# A minibinder against a Stenotrophomonas sigma factor

The target is a sigma-70 family RNA polymerase sigma factor from Stenotrophomonas, possibly a single domain of it. Every structure and binding effect described here is computed, and nothing has been measured.

Target sequence: MNVIWSKSVSANRTFFDEVTDVIRLVLSSADVAHADALAVSRQVCRRIKSQFGGSTIYLPTNRSKAGGHASKLGMELLDLVEDELSHQLRQAALLDDLELAAATEDVRQELLARCCSLCIYVPSGQRDAALARALQAHSHLQNNKSRSEIATMLNVSTQAVCKMIRRAEKHLQATNKLKDGEHHKECQV

Starting binder, 87 residues: METKKEKRAKIARKALSLYNFYLRLRRIGNLFAKDIEALRGAGGPGYDDEEDYEWFVDYYSKRLEKMADILIRSVEQLRRMAKEVAA

Here is the predicted structure of the unmutated complex.
Amino acid sequence: MNVIWSKSVSANRTFFDEVTDVIRLVLSSADVAHADALAVSRQVCRRIKSQFGGSTIYLPTNRSKAGGHASKLGMELLDLVEDELSHQLRQAALLDDLELAAATEDVRQELLARCCSLCIYVPSGQRDAALARALQAHSHLQNNKSRSEIATMLNVSTQAVCKMIRRAEKHLQATNKLKDGEHHKECQV
Amino acid sequence: METKKEKRAKIARKALSLYNFYLRLRRIGNLFAKDIEALRGAGGPGYDDEEDYEWFVDYYSKRLEKMADILIRSVEQLRRMAKEVAA
């Protein structure tokens, strides 16, 4: 029998699933029909994929606790979400200007609440869903979760978590060779 | 053709939306004040405290400016709607 919080099993999903769920949640509260919310979310996700597909992004914290290390790409991502969501809502004429602005602000804040301080991988294809899960596991490890806790959160074995973390580190290492972020003293020799 | 009653109902609905928008603007302003106060307590030696401070001021200023522009445009629209009903 799975643990009751294995609701996070259905959260073994990409960033696009988070964006979709957030948009649906916020637009449902604004009495937007489910089909319309899905159509809007598809366009927002398509725009995100077009601009950021294949990128790894850190979202800035909404609360000042972390300070200082907000990713410029993370801010650009949030701005893109807000801009495309506003455009689609305006085109669909589903909300007045103030309701639209409130909804876009609520989406921004909810995304930050769910994803702040996490390493977000933006998928570019089918293979990328597995990489996105691996990066999610790696982000939890960086937030001081044990591999056992991560296994429970993702409803996978601890061995699977270890494999996921190794895959994520390999990907991040390859990405860093192109950008060369100076964050490590890991070399001992 | 819209009646005066229907035009007045649209104005009332817009005024309610303005109130709800104001509540979100107020929340952001409160977060700004809280985050700036927290940064004053967190400024340790050896860190780029001024870079963090500048970033947060810029972040909230941009957000508030955008929301203020929406508010201004909405008030202008309300004025135009009221003129049309009075005509």

The binder presents two helices to the target. On helix 1, S17, L18 and F21 gather around target L98, while R24 and R27 form salt bridges with target D106. On helix 2, W55 and Y59 rest on target M75, R63 pairs with target E82 and E105, K66 also pairs with E82, and S74 lies against L98. Binder D35 and D52 reach a target loop, at R63 and S64 and at G67 respectively.

Each mutant is compared with the parent sequence, meaning the best design up to that point.

## Around the rim of the interface

The first mutant combines I28V and D52E, and predicted affinity rises. On helix 1, the smaller valine only brushes target E105, where isoleucine packs against it. On helix 2, the longer glutamate trades packing on target G67 for light contact with A66, G67 and K72. Extra reach toward that lysine may suit an acidic side chain, but the two effects cannot be separated. Both substitutions enter the parent sequence.

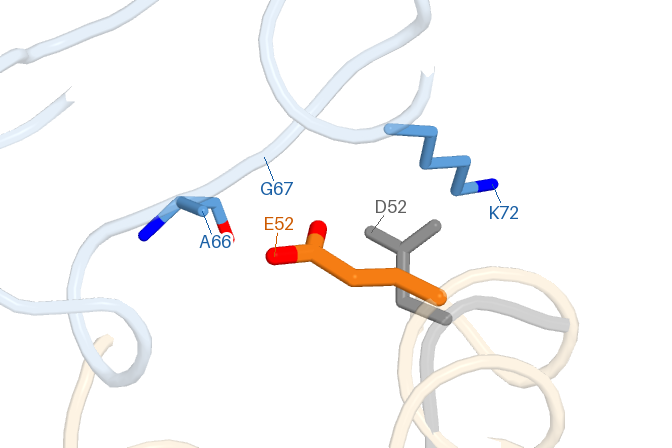
D52E beside target A66, G67 and K72, with the old binder laid onto the new pose; in close-ups the old side chain is gray, the new one orange and the target's residues blue. Each close-up shows one of several predicted models, with close polar atoms joined by dashes; the text follows the consensus of the predictions, so the two can differ.

With R24K, on helix 1, predicted affinity rises again. Lysine does what arginine does here, packing on target A102 and E105 and forming a salt bridge with D106. Both suit this acidic patch, and the contacts do not explain the preference. K24 is kept.

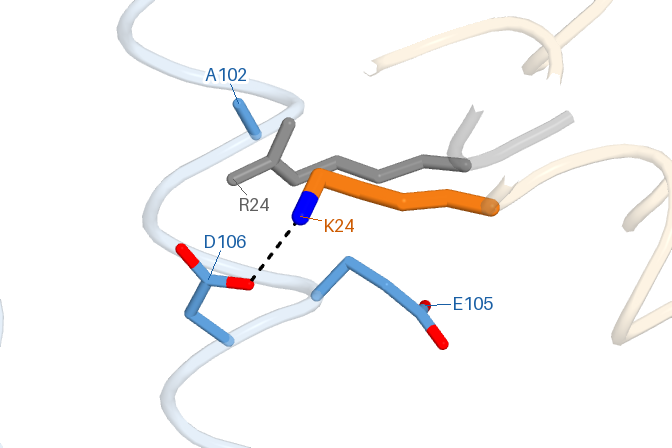
R24K with target A102, E105 and D106.

The same exchange on helix 2, R79K, leaves predicted affinity about level. Neither side chain has a lasting contact with the target, which probably explains the indifference. The parent sequence keeps R79.

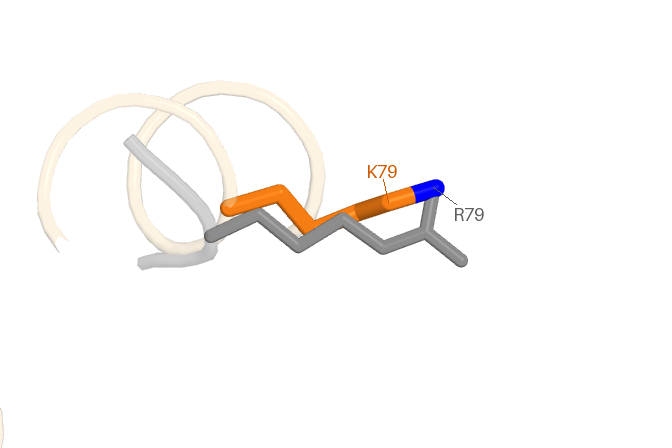
R79K, with no target residue close enough to be drawn.

## The face of helix 2 and its neighbors on helix 1

S74E makes predicted affinity fall. Glutamate still packs on target L98, as serine does, but brings a negative charge close to target D97. The salt bridge from binder K14 to target D96 also disappears, along with the packing of binder I70 on L98. Repulsion plausibly unsettles this end of the interface, and S74 stays.

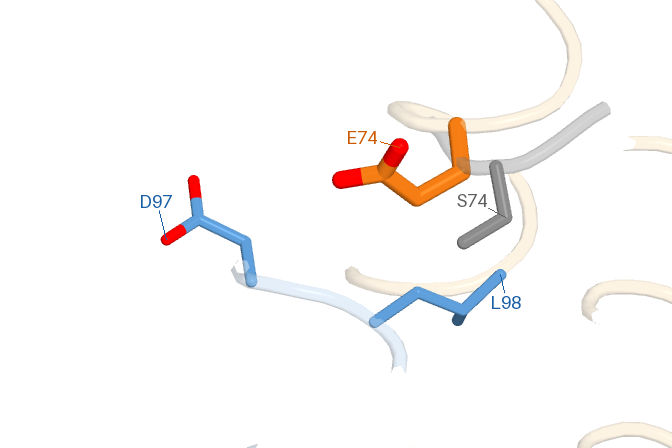
S74E beside target D97 and L98.

When F56N and K66E are made together, predicted affinity falls sharply, and the mutant has no reliable docked structure. In the parent sequence, binder F56 packs on target K72 and M75, and binder K66 grazes target D83. Asparagine removes a broad nonpolar surface, while glutamate puts acid near acid. Either could be responsible, and neither is kept.

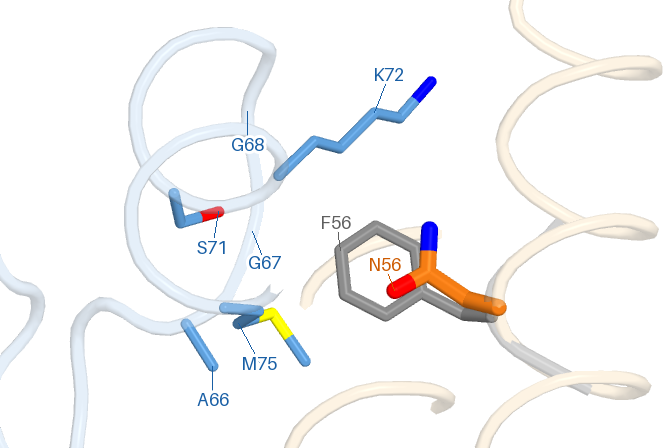
F56N, with the mutant laid onto the earlier design's pose, near target A66, G67, G68, S71, K72 and M75.

For R27H with F56V, predicted affinity falls. Binder R27 forms a salt bridge with target E105 and packs on Q109, and F56 lies on target K72 and M75, but neither replacement holds a steady contact. Both are probably too short, and histidine is also mostly uncharged. The binder shifts, losing the links from its K14, Y59 and I70 to target D96, D79 and L98 respectively. The parent sequence is unchanged.

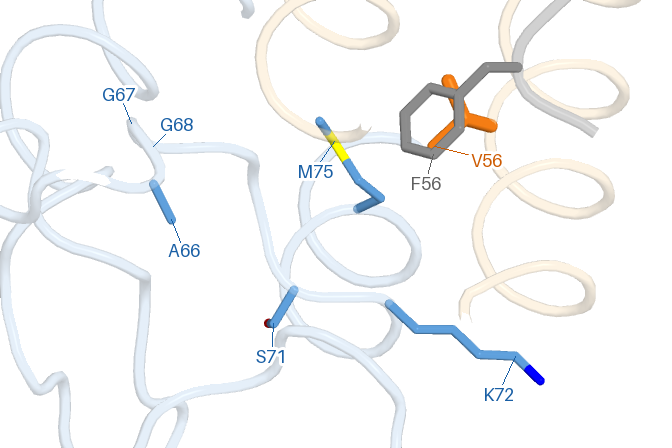
F56V near target A66, G67, G68, S71, K72 and M75.

The helix 1 pair F21K and D35Q has little net effect on predicted affinity. Binder F21 covers target L98, A101 and A102, whereas lysine packs on E99 and A102 in a shifted pose. Binder K14 switches its salt bridge from target D96 to E99, and binder L18 and L25 gain packing on E99 and A101, while K24 and I70 lose theirs on A102 and L98. Position 35 makes no stable contact either way. The new arrangement seems to offset the losses, but it is not adopted.

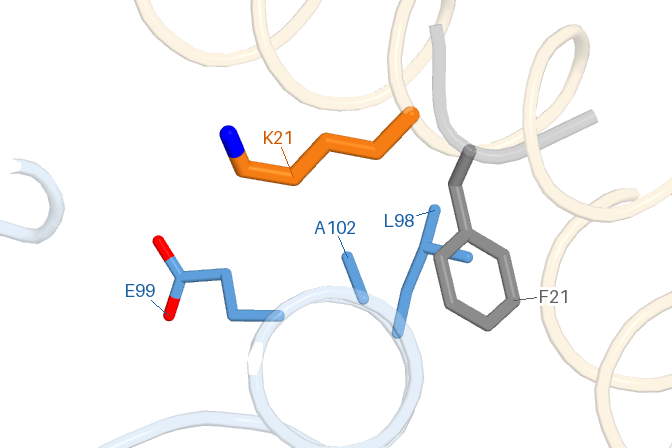
F21K with target L98, E99 and A102, the old binder laid onto the new pose.

W55Y with I70R brings a steep fall in predicted affinity, and no dependable binding geometry emerges. In the parent sequence, binder W55 packs on target K72 and M75, and binder I70 on target L98 and A101. A long, charged arginine seems poorly suited to that nonpolar spot, though the smaller ring at 55 may contribute. Both substitutions are dropped.

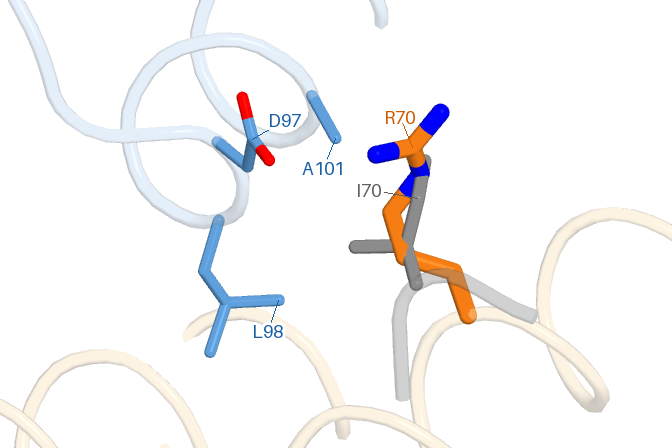
I70R beside target D97, L98 and A101.

## The target loop and M75

Predicted affinity rises with Y47F and F56W. Binder position 47 has no steady target contact before or after. At 56, tryptophan packs on target M75 but gives up phenylalanine's contact with K72, and binder L18 and W55 lose their packing on target L98 and M75 respectively. A large ring suits methionine's flexible, nonpolar side chain, but these contacts do not account for the gain. The pair joins the parent sequence.

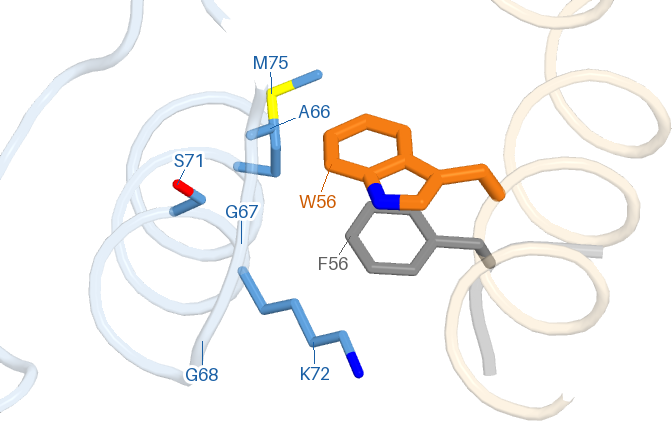
F56W near target A66, G67, G68, S71, K72 and M75.

The next mutant carries D35Q, A38E, W55R and I70V, and its predicted affinity rises. Binder positions 35 and 38 start without steady contacts; now Q35 packs on target N62, and E38 lightly touches target N62 and R63. Binder R55 skims target A70, K72 and M75, where tryptophan packs on K72. Binder V70 preserves the nonpolar contact with target L98 and A101.

Meanwhile, binder W56 and Y59 both gain packing on target P60, and Y59 gives up its hydrogen bond and packing with target D79. Aromatic rings stack well on proline, so closer engagement of the loop may explain the gain, though no single substitution can take the credit. All four are carried forward.

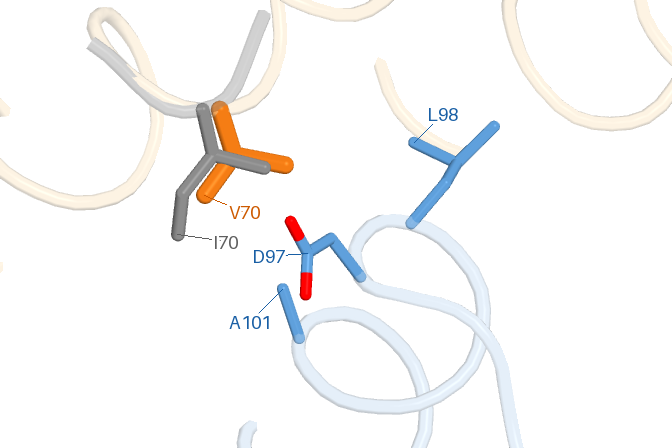
I70V beside target D97, L98 and A101.

## Side chains facing the target's helices

F21W with E52R makes predicted affinity fall. Tryptophan covers the same target L98, A101 and A102 as phenylalanine. Binder E52 lightly follows the target loop from G67 to A70, whereas arginine brushes only G68. Binder Y59, M67 and V70 lose their packing on target P60, E105 and L98 respectively. Either the bulkier ring or the charge reversal could disturb the fit, and neither is retained.

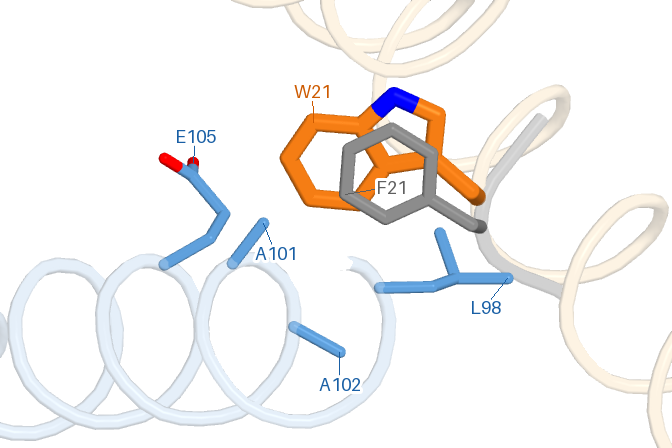
F21W with target L98, A101, A102 and E105.

Combining Q35L and R63L also gives a fall in predicted affinity. Leucine at 35 keeps only a faint contact with target N62. At binder position 63, leucine still packs on target R108 and removes the nearby like charge, but it cannot form arginine's salt bridge with target E105. Binder Y59 moves from target P60 to D79, and binder K24 gains packing on E105. The polar contacts may be worth more than the relief from repulsion. The parent sequence stands.

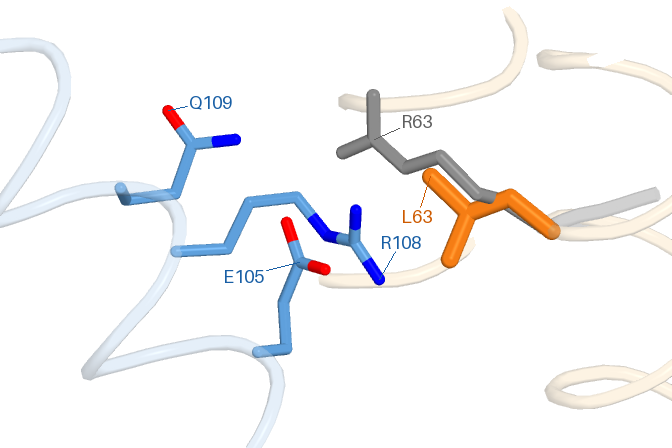
R63L beside target E105, R108 and Q109.

With L18Y and Y59W, predicted affinity falls a long way. Binder position 18 packs on target L98 in both forms. Binder Y59 packs on target P60 and M75 and hydrogen-bonds to R108; tryptophan adds packing on L78 and R108 and hydrogen-bonds to D79 instead. However, binder K14 loses its packing on L98, and binder W56 its packing on M75. The larger rings may displace their neighbors, so a side chain that touches more need not help. The pair is discarded.

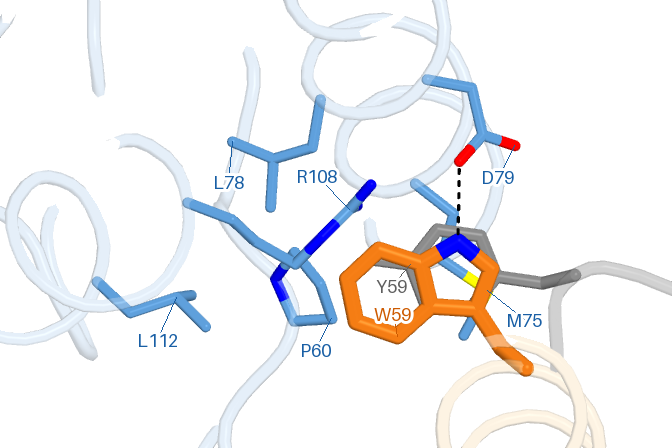
Y59W among target P60, M75, L78, D79, R108 and L112.

F21Q alone causes a large fall in predicted affinity, leaving no trustworthy model of the complex. The lost ring covers target L98, A101 and A102, a nonpolar patch that glutamine probably fills poorly. The earlier lysine mutant, made on a different parent sequence, shifts to reach target E99, an option that may favor a positive charge over a neutral amide. F21 stays.

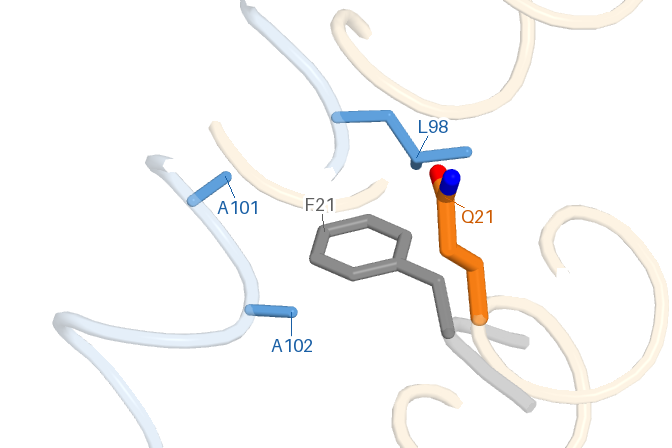
F21Q, with the mutant laid onto the earlier design's pose, beside target L98, A101 and A102.

## Where helix 2 meets the loop

For L18I with W56Y, predicted affinity falls heavily. Isoleucine only grazes target L98, on which leucine packs. Binder W56 spans target P60, T61, A70 and M75, but tyrosine retains just M75. Binder Y59 also loses P60, although binder K24 gains target E105. The smaller ring seems unable to bridge loop and helix, but L18I may share the blame. Neither is kept.

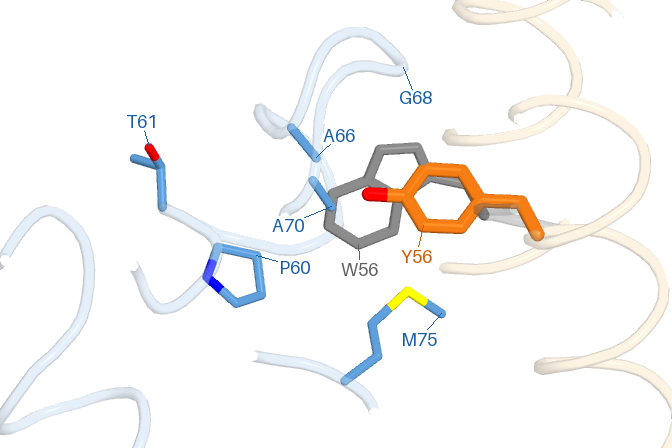
W56Y near target P60, T61, A66, G68, A70 and M75.

E52D restores the starting residue, and predicted affinity falls steeply. Glutamate's light contact along target G67, G68, H69 and A70 shrinks to G68 alone, and binder Y59 again leaves target P60. The charge is the same, so length appears to matter, perhaps by helping seat helix 2 against the loop. E52 remains.

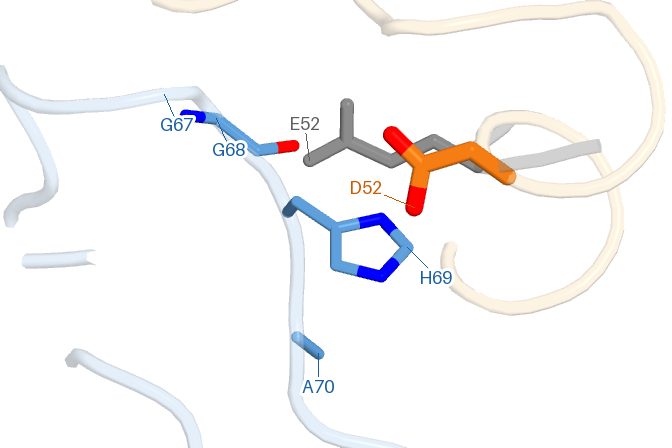
E52D beside target G67, G68, H69 and A70.

Together, E52D and W56Y produce a large fall in predicted affinity. Binder D52 has no lasting contact with the target, Y56 keeps M75 but none of tryptophan's loop contacts, and binder Y59 loses target P60. Since E52D is so costly alone, this mutant cannot establish tyrosine's own effect. The parent sequence is retained.

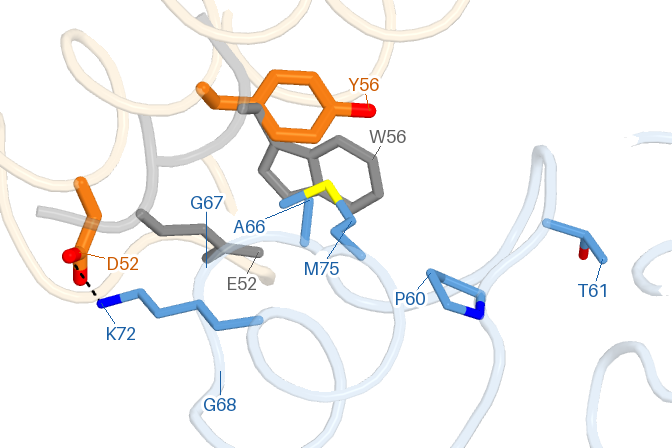
W56Y and E52D near target P60, T61, A66, G67, G68, K72 and M75.

## What this target asks of a binder

The best design carries R24K, I28V, D35Q, A38E, Y47F, D52E, W55R, F56W and I70V. Its predicted affinity is far above that of the start, and its interface is modelled with confidence.

Final sequence: METKKEKRAKIARKALSLYNFYLKLRRVGNLFAKQIEELRGAGGPGFDDEEEYERWVDYYSKRLEKMADVLIRSVEQLRRMAKEVAA

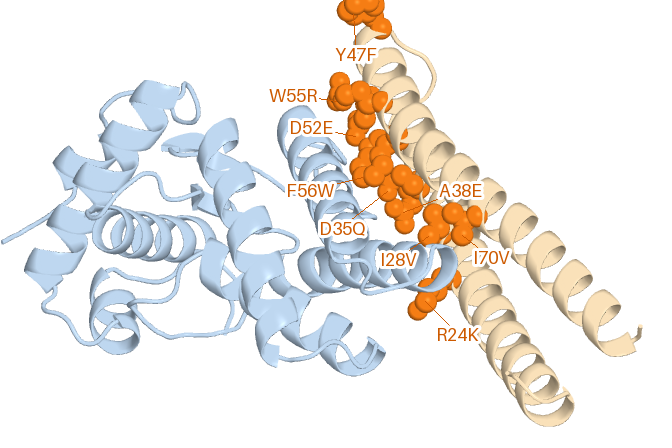
The whole final complex, with the target pale blue, the binder pale orange and the side chains that differ from the start as orange spheres.

The predictions favor nonpolar cover for target L98, A101 and A102, supplied by binder L18, F21 and V70, with a small S74 alongside. They favor positive charges facing the target's acids: binder K14 to D96, K24 to D106, R63 to E105 and K66 to E82. Binder R27 adds a hydrogen bond to target Q109.

At the loop, they favor binder W56 and Y59 across target P60 and M75, the long acidic E52 nearby, and binder L31, Q35 and Y60 around target N62. Single substitutions support K24, F21, E52 and S74 most directly; the other preferences rest on combined changes or modelled contacts.

On the binder, the predictions argue against glutamate at 74, glutamine at 21 and aspartate at 52. More tentatively, they discourage smaller side chains at 56, arginine at 70, removing the positive charge at 27, 63 or 66, and enlarging residues 18, 21 or 59.